The target is an SRPBCC domain-containing protein from Streptomyces.

Target sequence: MPEDTLQPHGFTVHRTYPATTQEVFDAFLAVYGPQPEEWVLESQLDLRPGGRWWLRFAPPGVEPFTEDRRLTVVDPPGLLRYTARIDAPGNPAYETDVTLELTATPDGQTRLALTQTGFPDSELARIFEENWPGVLELAAQRLA

Starting minibinder: MRKDRIYIELLGKEFQVDVLVDEEKGKVKILDIEPLDPNETVTDSDKYFIGFAVLFGRPKIINR

All structures here are computed, and the effect of each replacement is inferred from a predicted interface rather than measured.

The first mutant is K29R+Y48Q. Binder K29, on the third strand, has no steady target contact, while Y48, on the helix, rests against target F65, A88 and P89. When the pair is introduced into the starting design, our template for now, predicted binding declines. The mutant cannot be placed reliably on the target, and neither replacement can be singled out.

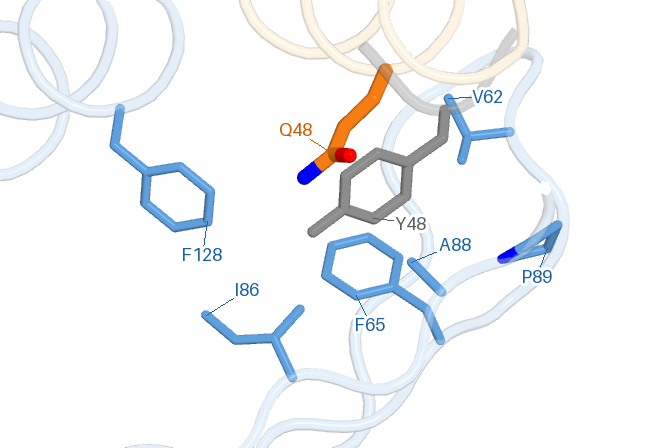
Y48Q near target F65, A88 and P89, with the old side chain gray, the new one orange and target residues blue. Throughout, dashed lines are the polar contacts of just the one model drawn; only those that persist from model to model count as bonds in the text.

S45L replaces a helix serine that hydrogen-bonds to target N91, touches G90 and makes a backbone hydrogen bond with P89. Predicted binding deteriorates versus the template. Again the pose is uncertain; leucine cannot make the hydroxyl's hydrogen bond, which may matter in this setting.

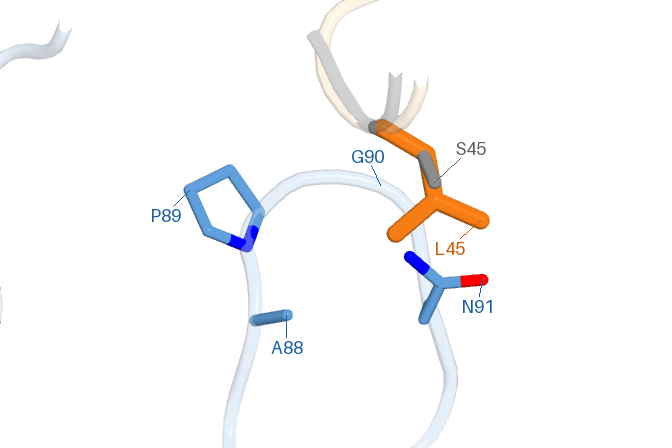
S45L laid onto the earlier design's pose, beside target A88, P89, G90 and N91.

In K27H+L55M, the binder's strand lysine only grazes target E37, and its helix leucine lies against target W39 and P60. The mutant is predicted to reduce affinity. With no trustworthy pose, there are no new contacts to explain why.

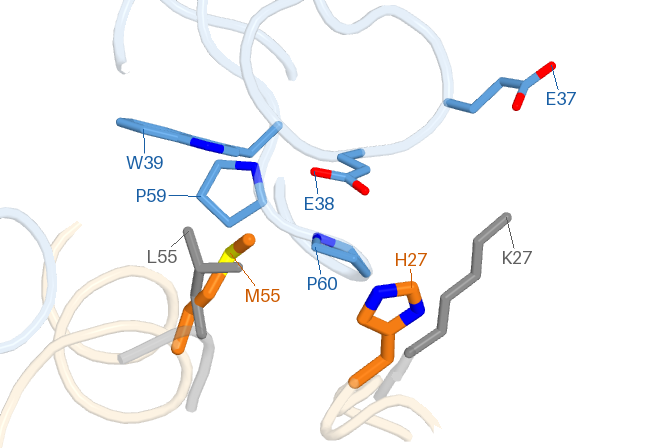
K27H+L55M with target E37, W39 and P60.

K27H+F52A pairs the same lysine replacement with one at binder F52, whose helix position sets it among target W39, F57, P59 and F65. Predicted binding falls sharply, and the model settles on no reliable pose. Alanine leaves little to fill that aromatic cluster, making it the likelier cause, although it is not tested alone.

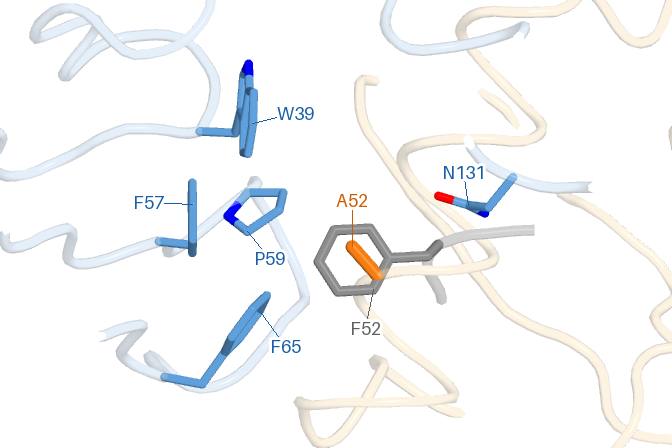
F52A among target W39, F57, P59 and F65.

A53N+G57N alters two binder helix positions: A53 just brushes target N131, and G57 has no steady contact. Predicted binding improves, and this becomes the template. Neither asparagine keeps a hold on the target, but binder R58 gains a salt bridge with target E38. The benefit may be indirect, through how the end of the helix sits, and belongs to the pair.

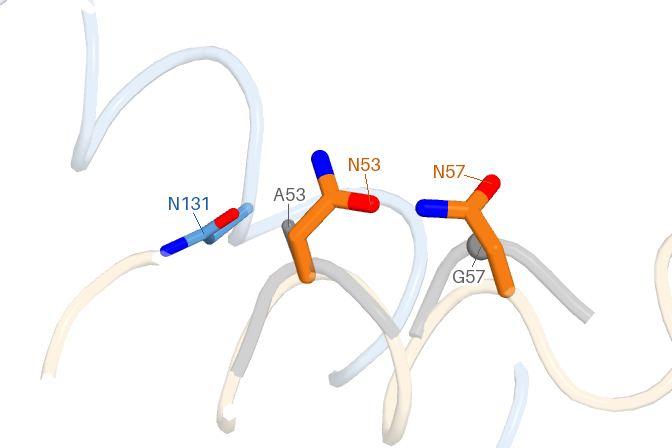
A53N+G57N with target N131.

Next is I30F+R58K. Binder I30, on the third strand, touches target P60, and R58 makes that salt bridge with E38. The mutant is expected to have lower affinity than the template. F30 reaches both target P60 and G61, and lysine keeps the salt bridge, so the contacts do not explain the decline.

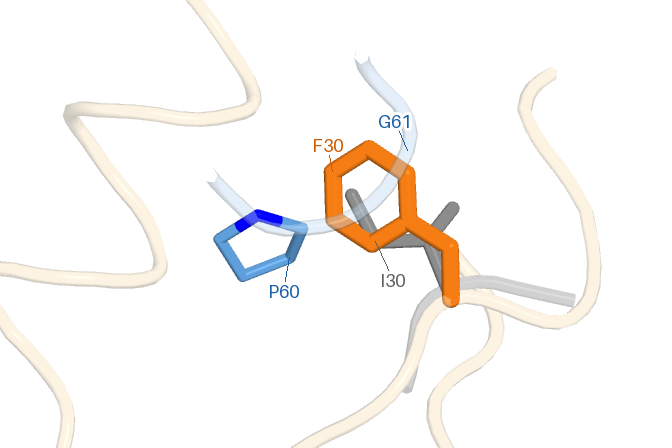
I30F beside target P60 and G61.

S45L is now tried on the template carrying both asparagines, where the serine's only steady contact is its hydrogen bond to target N91. With leucine introduced, predicted binding improves, and we carry it forward. L45 lies against N91, and binder L11 gains a backbone hydrogen bond to target E123. The same replacement hurt the starting design; perhaps serine, having already lost its hold on P89 and G90, now has less to give up.

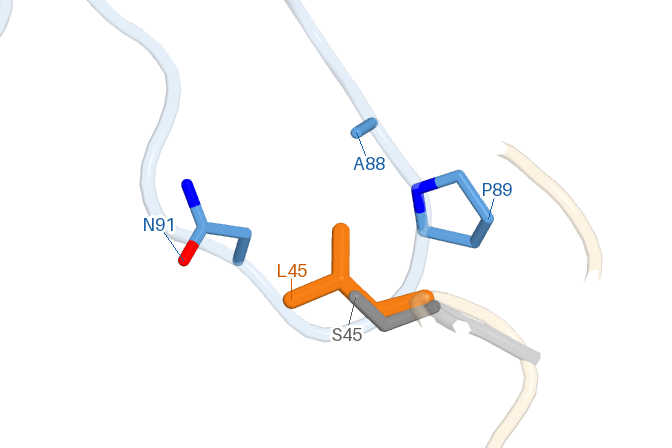
S45L with target A88, P89 and N91.

In F56M+R58K, the binder's helix phenylalanine spans target W39 and the target helix at N131, G134, V135 and L138, while R58 pairs with E38. Predicted binding deteriorates greatly. The salt bridge survives, but M56 loses W39 and N131. A flexible chain probably cannot bridge the two surfaces as a broad ring does, though the lysine may share the cost.

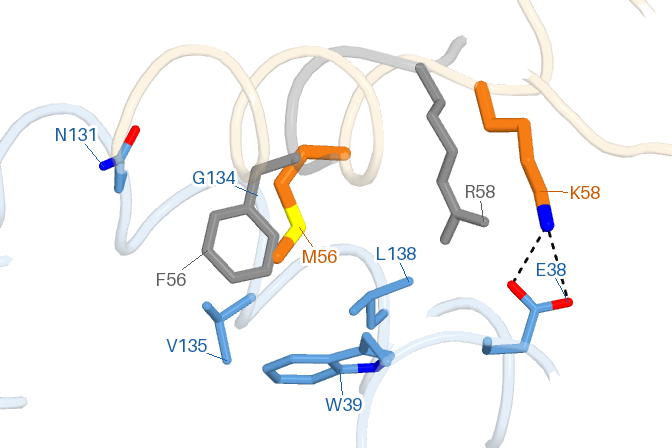
F56M+R58K with target E38, W39, N131, G134, V135 and L138.

L55F enlarges the binder leucine resting on target W39 and P60. It is predicted to reduce affinity. The ring keeps both contacts and adds P59, but binder I30 loses target P60 and binder F56 loses target L138. In this template, the extra bulk seems to be accommodated at its neighbors' expense.

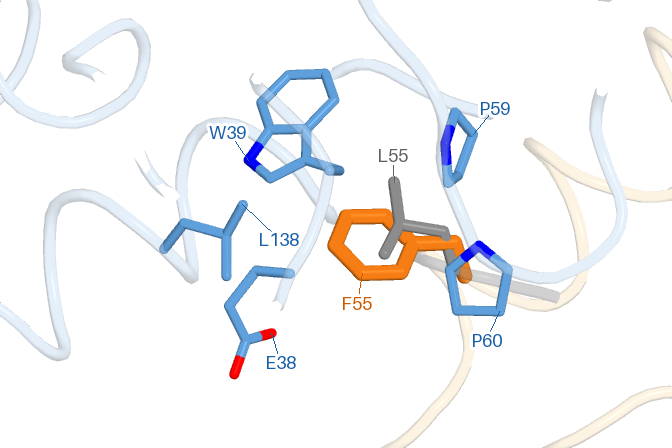
L55F with target W39, P59, P60 and L138.

V54F changes a binder helix residue that scarcely reaches target P60. When it is introduced, predicted binding drops steeply. The phenylalanine finds no steady target contact, so the interface offers little explanation; it might disturb the binder's own packing.

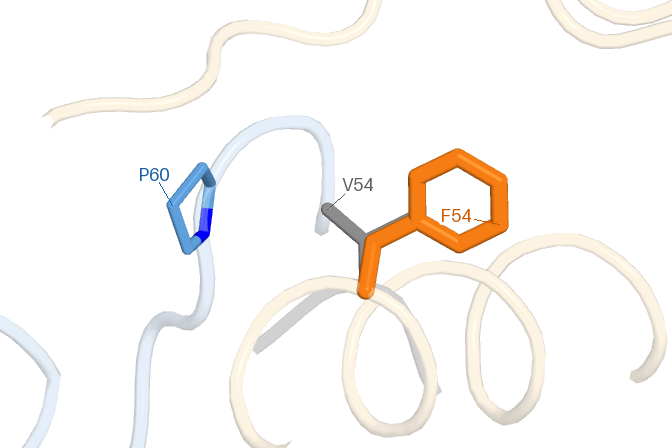
V54F near target P60.

In L11R+L45Y, binder loop residue L11 touches target I127 and hydrogen-bonds to E123 through its backbone, and L45 sits on target N91. Predicted binding is much poorer than the template's. R11 still touches I127 and forms a salt bridge with E123, and Y45 reaches target A88, N91 and L124, yet binder F56 comes off target W39. The larger side chains may gain their local contacts by unseating the far end of the helix.

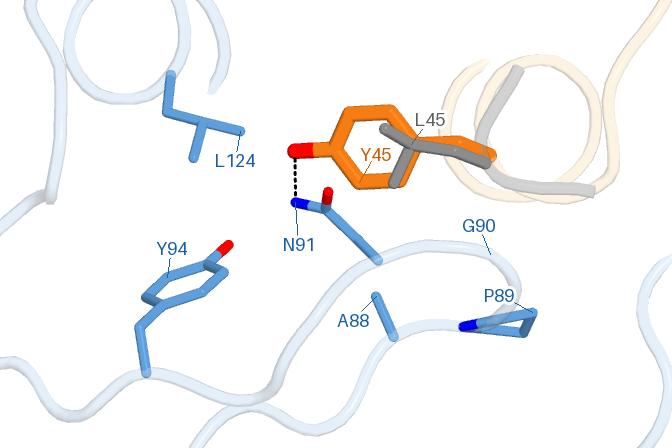
L45Y with target A88, N91 and L124.

Y48Q+L55F combines two replacements we have met. Binder Y48 covers target F65, A88 and P89, and L55 touches target W39 and P60. The combination is predicted to enhance affinity and becomes the template. Q48 keeps only F65, while F55 lies on E38 and W39. Binder K29 now meets target P60 and G61, and binder I30 trades its packing on P60 for a backbone-to-backbone hydrogen bond. The R58 salt bridge and the F56 contact with target L138 disappear. Since L55F alone was unfavorable, the smaller residue at 48 probably lets the binder reseat, accommodating F55 and bringing its strand against the target loop.

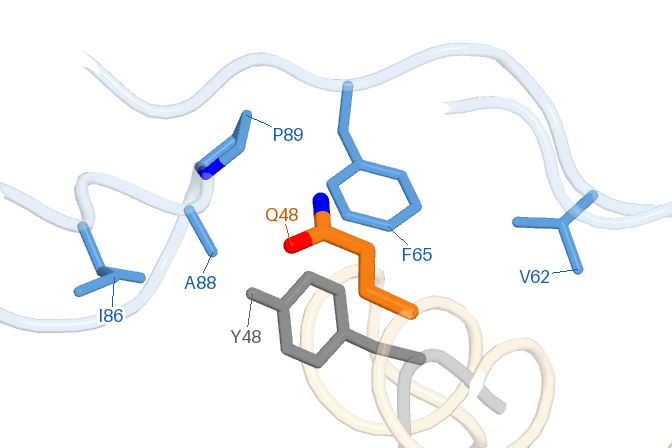
Y48Q with target F65, A88 and P89.

For L45N+F56I, binder L45 currently touches target A88 and N91, and F56 touches target W39, N131, G134 and V135. Predicted binding declines markedly. N45 keeps only A88, and I56 only G134 and V135; binder L11 also loses its hydrogen bond, and binder F52 loses target P59. Both replacements shed contacts, but isoleucine, like methionine, misses W39, suggesting again that the ring's reach matters.

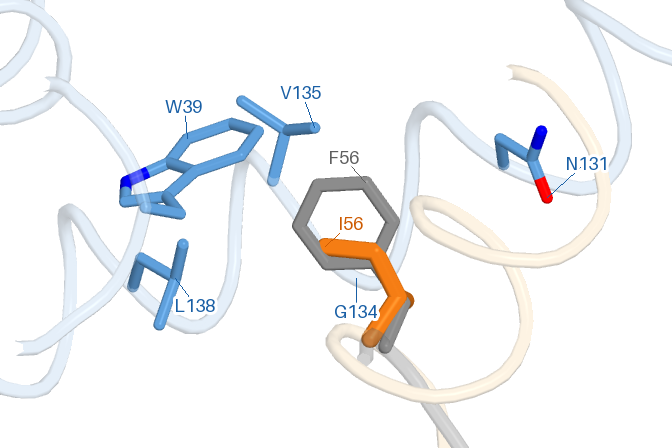
F56I with target W39, N131, G134 and V135.

L10M+F52Q changes binder L10, on the first strand against target I127, and F52, in the target's aromatic cluster. Predicted binding deteriorates severely. M10 still touches I127, whereas Q52 retains only F65, losing W39, F57 and P59. A polar amide is a poor match for that nonpolar pocket and, as with alanine, the missing ring is the probable cause.

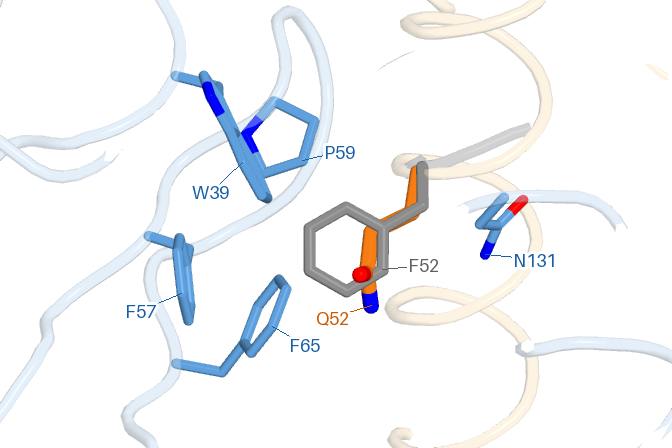
F52Q among target W39, F57, P59 and F65.

In I30F+L45F, binder I30 hydrogen-bonds to the target P60 backbone and touches G61, while L45 lies on target A88 and N91. The mutant is expected to lose a great deal of affinity. F30 keeps G61 but not the hydrogen bond, and F45 leaves A88 for target L124 and I127 while still touching N91. Binder L11 loses its hydrogen bond too. Either ring could be pushing these backbone partners out of register.

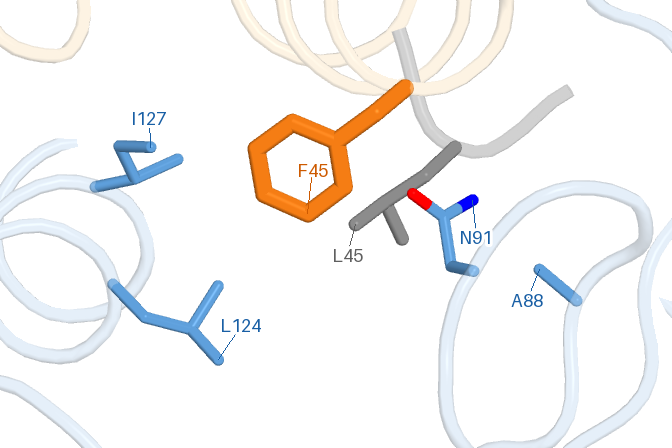
L45F with target A88, N91, L124 and I127.

T43I replaces a binder loop threonine that makes only glancing contact with target N91. With isoleucine there, predicted binding falls substantially. I43 has no steady target contact, and nearby L45 shifts from target A88 to L124, while binder L11 loses its hydrogen bond. Threonine just ahead of a helix often caps it, so this may be a structural role that isoleucine cannot fill.

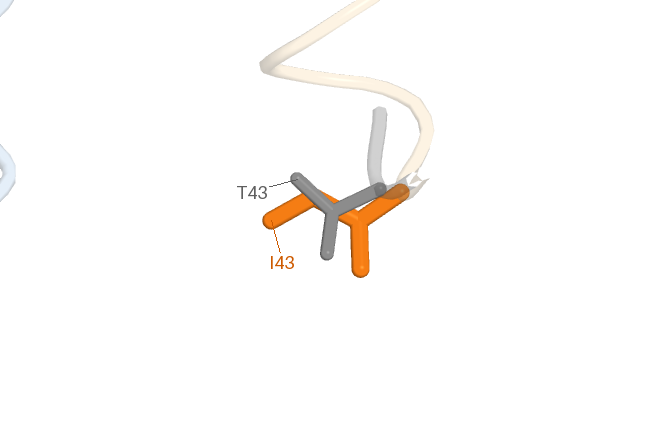
T43I, with the old binder laid onto the new pose and no target residue near enough to draw.

G51N+F56L changes a binder helix glycine lying just within reach of target P59 and V62, along with the phenylalanine spanning target W39, N131, G134 and V135. Predicted binding is far weaker than the template's. The pose shifts: N51 touches target G61, L56 loses W39, and binder Q48 moves onto target V62 and E63. Binder K29 and I30 lose their links to P60. A side chain at 51 may crowd the target loop, though leucine's shorter reach could also account for the decline.

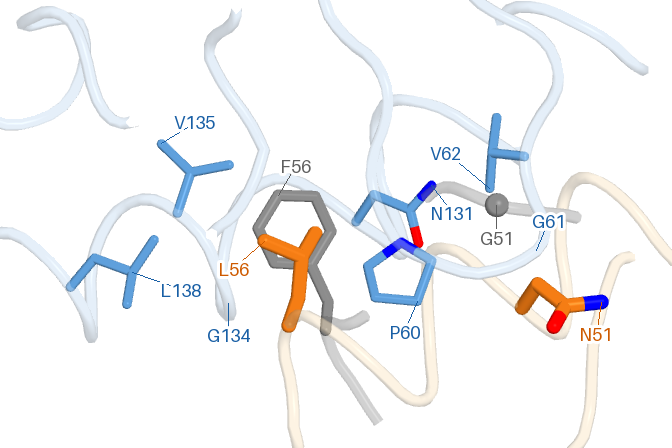
G51N+F56L with target P60, G61, V62, N131, G134 and V135.

The best design is therefore the template carrying S45L+Y48Q+A53N+L55F+G57N, with a confidently modelled interface and much better predicted binding than the start.

Final minibinder: MRKDRIYIELLGKEFQVDVLVDEEKGKVKILDIEPLDPNETVTDLDKQFIGFNVFFNRPKIINR

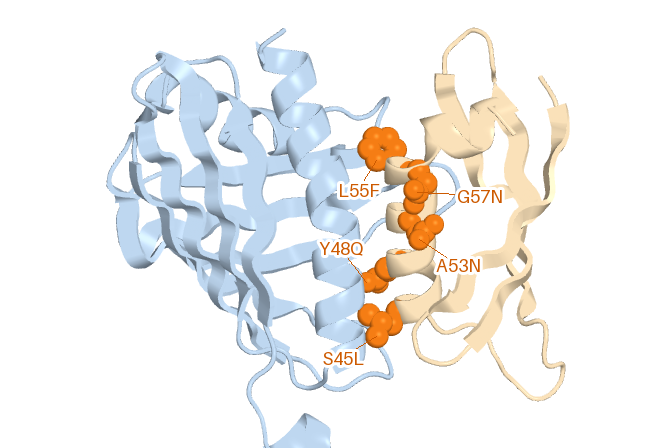
The final complex, with the target pale blue, the binder pale orange and side chains that differ from the start as orange spheres.

Against this target, the predictions favor a helix with an aromatic face. Binder F52 fills the pocket of target W39, F57, P59 and F65, and binder F56 bridges W39 and the target helix around G134. Every mutant that removes either ring fares far worse, though each carries a second replacement. Binder F49, never varied, covers target L124, I127 and F128, with binder L10 and L11 also on I127.

Around that core, the predictions favor leucine at binder 45 once N53 and N57 are present, and glutamine at 48 together with phenylalanine at 55. They also favor backbone hydrogen bonds from binder L11 to target E123 and from binder I30 to target P60, whereas the salt bridge to target E38 appears dispensable. They argue for keeping binder T43 and, more tentatively, G51, and for avoiding aromatics at 54 and probably at 30 and 45. Added local contacts often come with poorer predicted binding, and a replacement that fails in one template can deserve another try when the rest of the binder changes.